The target was poly [ADP-ribose] polymerase from Eumetazoa, possibly a single domain of the protein.

Target sequence: MLFHGSPFINAIVQKGFDERHAYIGGMFGAGIYFAEHSSKSNQYVYGFGGGTGCPTHKDRSCYLCHRHMLLCRVTLGRAFQLMSAMKMAHAPPGHHSVAGRPSQGGLCFPEYVVYRGEQAYPEYLITYQIVSAEGNSGAV

Starting minibinder sequence: MKELILKKAVKKGDKVYIELYDPKTDEYETLLLPGFKIVNSKLYPEDEYGNPDYSKDPIIFYKVN

All structures and effects on binding described here are a model's predictions, plausible perhaps, but never measured.

## Design 1: L31F

Binder L31, in strand 3, rested against Y124 in a strand of the target. With phenylalanine in its place, the design ranked far worse than the starting sequence, which remained the baseline. The variant could not be placed reliably on the target, so its contacts were unknown. The site may need the particular shape of leucine, with hydrophobicity alone being insufficient.

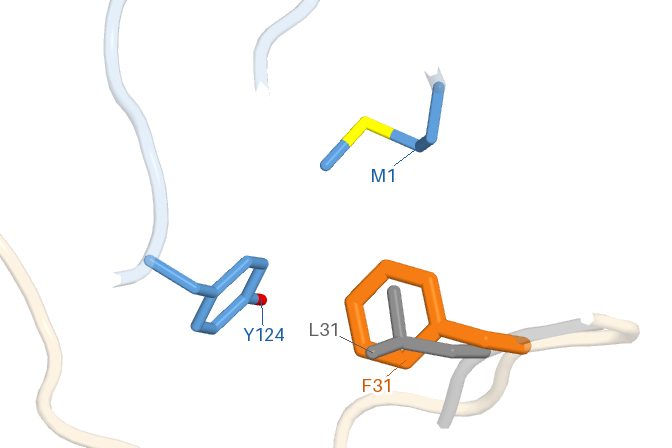
Close-up of L31F, with the old side chain in gray, the new one in orange, and target M1 and Y124 in blue. Here and below, any dashes link polar atoms that lie close in one sampled model; the text counts only contacts that most of the models share.

## Design 2: I59H

Binder I59, in the loop just before strand 6, only grazed target I126, T127 and Y128. Histidine here was inferior by the score and was not kept. No dependable binding arrangement emerged. A polar ring may suit the surroundings of target I126 less well than an aliphatic side chain, although such light contacts explain little.

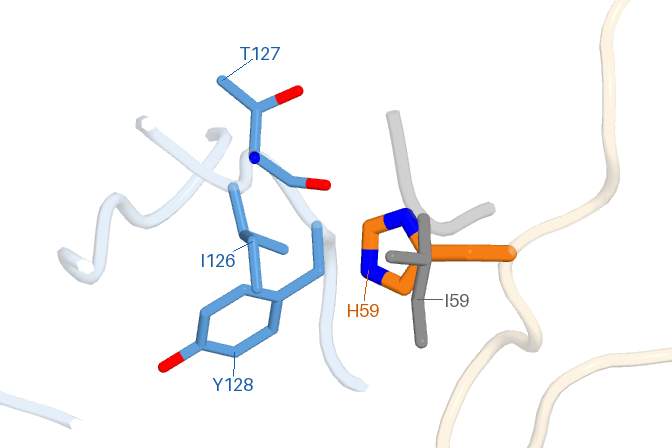
I59H overlaid on the baseline pose, with target I126, T127 and Y128.

## Design 3: E46L

Binder loop residue E46 formed a hydrogen bond with H37 in a target loop. Mutation to leucine was predicted to weaken binding, and the baseline stood. The modelled complex was too uncertain to show new contacts. A leucine side chain cannot hydrogen bond, so losing the link to the histidine was a plausible cause.

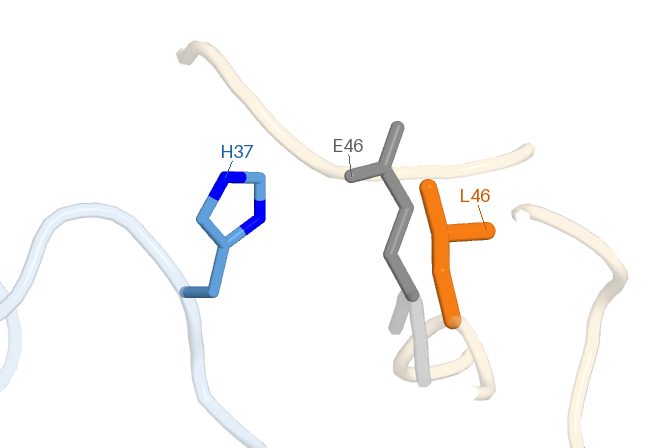
E46L superimposed on the baseline pose, with target H37.

## Design 4: M1I

The binder's N-terminal M1 lay against V13, in a target helix, and L125, in a target strand. The isoleucine variant ranked worse and was dropped. Its position on the target was unresolved. Methionine is long and flexible, and the shorter, β-branched isoleucine may have been less able to reach both hydrophobic partners.

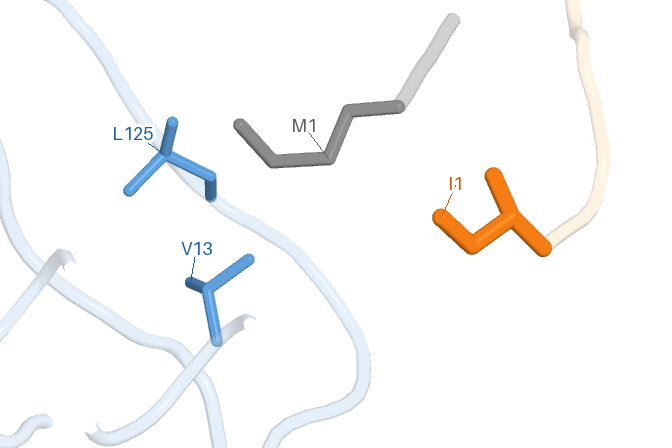
Binder mutation M1I laid onto the baseline pose, with target V13 and L125.

## Design 5: E46V

This design put valine in place of binder E46, the hydrogen-bonding partner of target H37. The result was a predicted loss, so glutamate stayed. As with leucine, no trustworthy complex was obtained. Two hydrophobic side chains of different size had now fared alike, suggesting that polarity or charge mattered at this loop position.

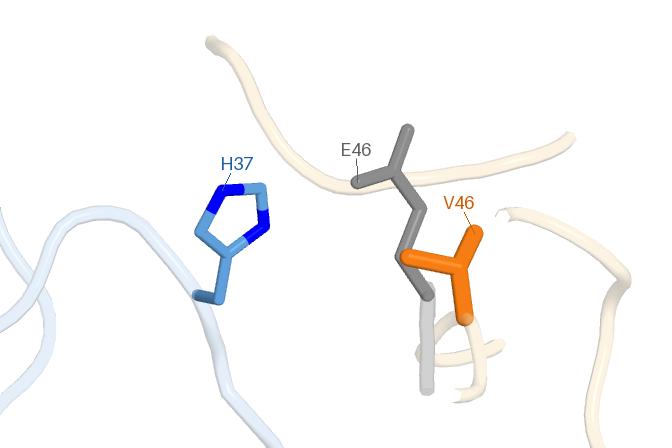
E46V overlaid on the baseline pose, with target H37.

## Design 6: Y62M

Binder Y62, in strand 6, made a backbone hydrogen bond with target L125 and packed against L125 and T127. Methionine was far inferior by the score and was not adopted. The variant had no well-defined placement. Since methionine can make the same backbone bond, the likelier cost was the broad aromatic ring, which may have steadied the pairing of the two strands.

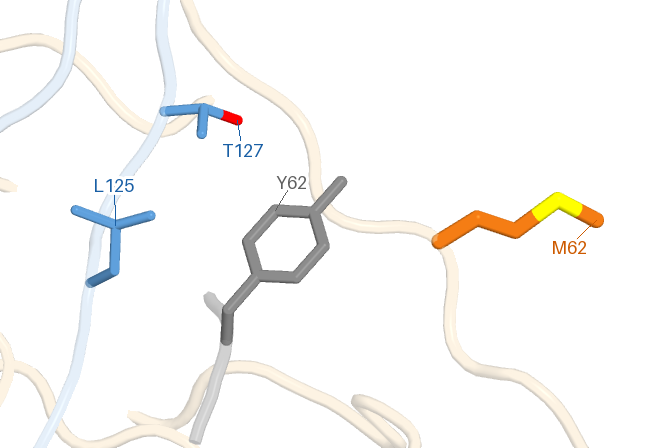
Y62M superimposed on the baseline pose, with target L125 and T127.

## Design 7: V64K

Near the binder's C-terminus, V64 touched target V13, P122, E123, Y124 and L125, and shared a backbone hydrogen bond with E123. Lysine here was predicted to weaken binding greatly, and valine was retained. No reliable contacts could be assigned. Although target E123 offered an opposite charge, a long, charged side chain probably fitted poorly into this largely nonpolar site.

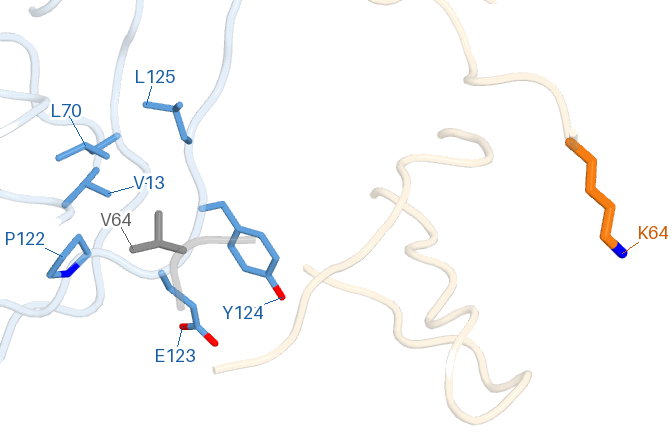
V64K laid onto the baseline pose, with target V13, L70, P122, E123, Y124 and L125.

## Design 8: P45L

Binder P45, in strand 5, made only marginal contact with S38 in a target helix. The leucine design ranked far better and became the baseline.

L45 packed against target S38 and Y128. Elsewhere, binder F36 gained contact with target I126, and binder Y54 with target N42 and I130. Backbone hydrogen bonds from binder S55 to target V131 and from binder D57 to target Q129 were lost, as was the packing of binder K56 on target Y128. Leucine probably filled space that proline could not reach, and removing proline's backbone constraint may have let the following loop settle differently.

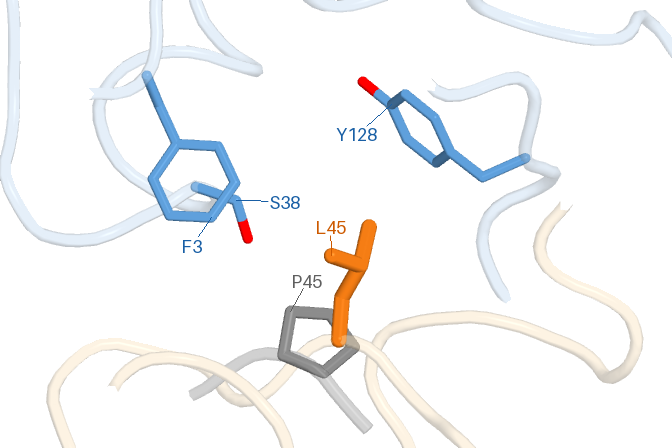
Close-up of P45L with target F3, S38 and Y128.

## Design 9: V39E

In the baseline, now carrying P45L, binder V39 in strand 4 had no persistent contact with the target. Glutamate left the ranking essentially unchanged and was not carried forward. E39 found no lasting partner on the target either, which likely explains why the added charge was tolerated.

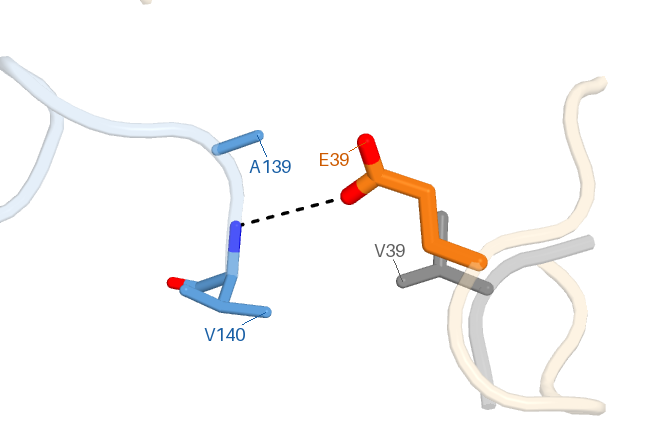
Close-up of V39E with target A139 and V140.

## Design 10: V64I

Binder V64 now lay against target V13, P122, E123 and Y124, still with its backbone bond to E123. Isoleucine was about equal by the score, so the baseline kept valine. I64 preserved these interactions and also reached target L125, while binder L45 picked up target F3. Taken with V64K, this suggested that the site favored a branched hydrophobic residue and that valine was already large enough.

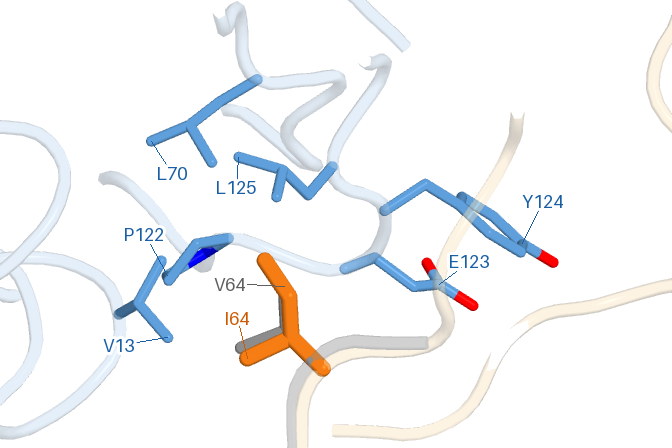
Close-up of V64I with target V13, L70, P122, E123, Y124 and L125.

## Design 11: L4D

Binder loop residue L4 packed against target Y124, as did binder L20 and L31. Aspartate brought a large predicted loss and was discarded. The prediction did not settle on a credible complex. A carboxylate in this hydrophobic cluster would presumably both remove packing on the tyrosine ring and be costly to shield from water.

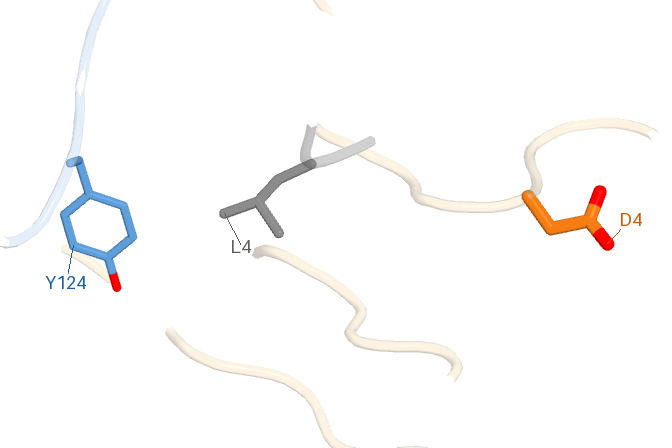
L4D overlaid on the baseline pose, with target Y124.

## Design 12: L33Y

Binder L33, in a loop, touched L71 in a target strand. Its replacement by tyrosine ranked worse, leaving the baseline unchanged.

Y33 kept the contact with target L71, added packing on target M1 and F3, and hydrogen bonded to the backbone of that methionine. Binder D57 also gained a hydrogen bond to target H66. However, binder E48 lost its backbone hydrogen bond to target S39 and its contact with target F109, and binder Y54 parted from target N42. The larger ring may have shifted the binder, gaining local contacts at the expense of more useful ones elsewhere.

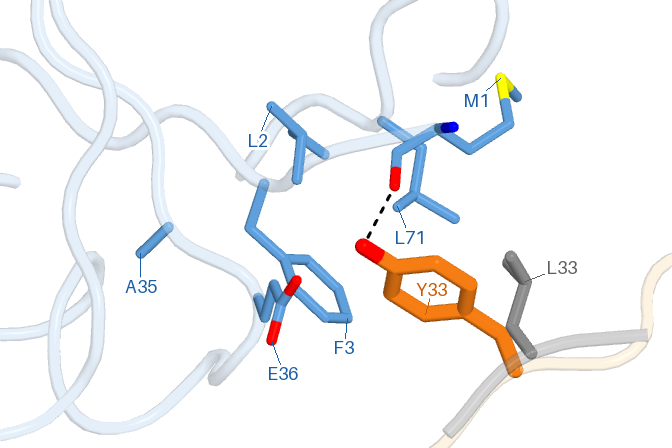
Close-up of L33Y with target M1, L2, F3, A35, E36 and L71.

## Design 13: K56H

Binder loop residue K56 hydrogen bonded to the backbone of target Y63, paired its own backbone with target Q129, and lay along target Q129, I130 and V131. Histidine was predicted to weaken binding and was not kept. H56 merely brushed target Q129, and binder Y54 lost contact with target N42. The shorter, stiffer side chain probably could not match the reach of lysine, loosening the loop's attachment.

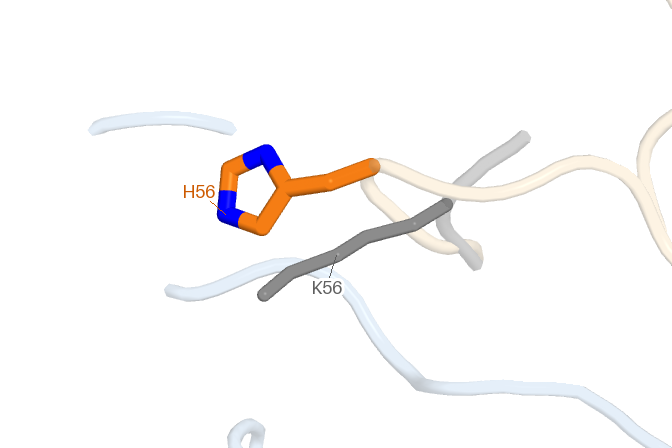
K56H with the baseline binder laid onto the new pose, and no target residue near enough to be drawn.

## Design 14: Y54A

Binder Y54, in the same loop, contacted target S39, N42 and I130 and made a backbone hydrogen bond with target V131. Truncation to alanine produced no clear predicted gain or loss, and tyrosine stayed in the baseline. A54 had only faint contact with target Q129, I130 and V131. Binder L45 gained target F3, while binder L33 lost target L71. Either the tyrosine contributed less than its contacts implied, or small adjustments elsewhere compensated.

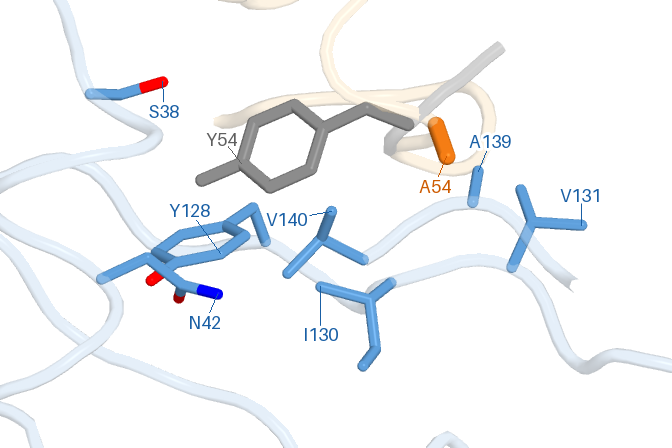
Close-up of Y54A with target S38, N42, Y128, I130, V131, A139 and V140.

## Design 15: V10Y

Binder V10, in strand 1, made no consistent contact with the target. The tyrosine design was superior by the score, and V10Y joined P45L in the baseline.

Y10 did not engage the target steadily either. Elsewhere, binder L45 added packing on target F3 and I126, and the backbone of binder E46 gained a hydrogen bond to target S38. Binder L33 lost target L71, and binder F36 lost target I126. No contact at the mutated site explained the gain, which may have arisen indirectly through the binder's fold or seating.

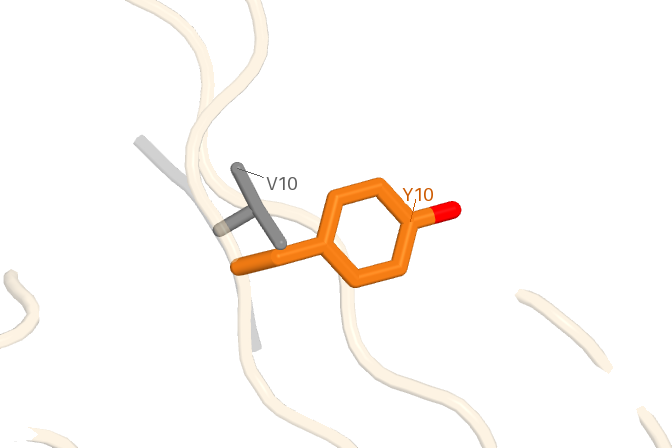
Close-up of V10Y, with no target residue near enough to be drawn.

## Design 16: L31V

In the V10Y/P45L baseline, binder L31 still rested on target Y124. Mutation to valine ranked far worse and was not adopted.

V31 continued to touch target Y124, but binder L45 lost target I126 and Y128, and binder E48 lost target H37. Binder S55 regained its backbone bond with target V131, and binder K56 its packing on target N42 and Y128, as in the starting design. The shorter side chain may have held on to the tyrosine only by shifting the binder. With phenylalanine also strongly disfavored, the position appeared to need leucine's size and shape.

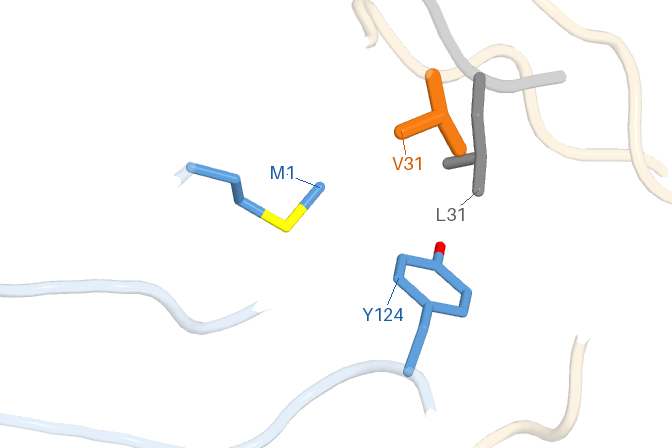
Close-up of L31V with target M1 and Y124.

## Final design and target preferences

The best design overall was V10Y/P45L, which ranked far better than the start and had a confidently predicted interface.

Final sequence: MKELILKKAYKKGDKVYIELYDPKTDEYETLLLPGFKIVNSKLYLEDEYGNPDYSKDPIIFYKVN

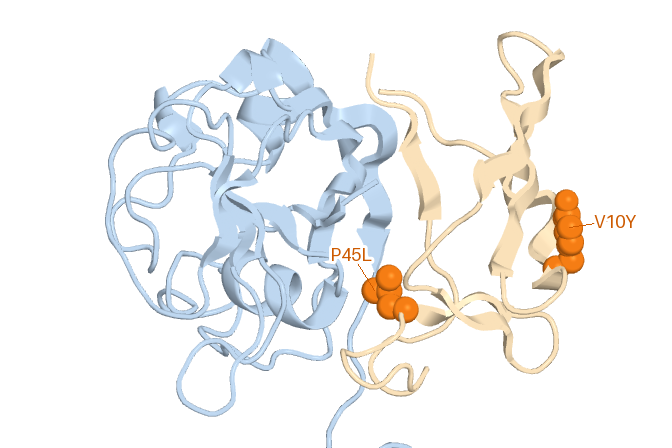
The whole final complex, with the target in pale blue, the binder in pale orange, and the side chains changed by V10Y/P45L as orange spheres.

The modelled interface ran along the target strand from E123 to Y128 and into the loop beyond it. Binder V64, Y62, I60, K56 and Y54 made backbone hydrogen bonds with target E123, L125, T127, Q129 and V131, respectively. Binder L4, L20, E29 and L31 gathered around target Y124, while binder L45 covered target F3, S38, I126 and Y128.

The predictions favored well-fitted hydrophobic side chains on the binder: leucine at positions 4, 31 and 45, methionine at 1, isoleucine at 59, and valine or isoleucine at 64, along with the tyrosine ring at 62. In the binder's loops, they preferred glutamate to hydrophobic residues at 46 and lysine to histidine at 56. Tyrosine at 10 was favored for unclear reasons, while glutamate at 39 and alanine at 54 made little difference. The changes to avoid, as predicted, were charge at binder positions 4 and 64, a larger or smaller residue at 31, and a bulky ring at 33, where added local contacts came with losses elsewhere.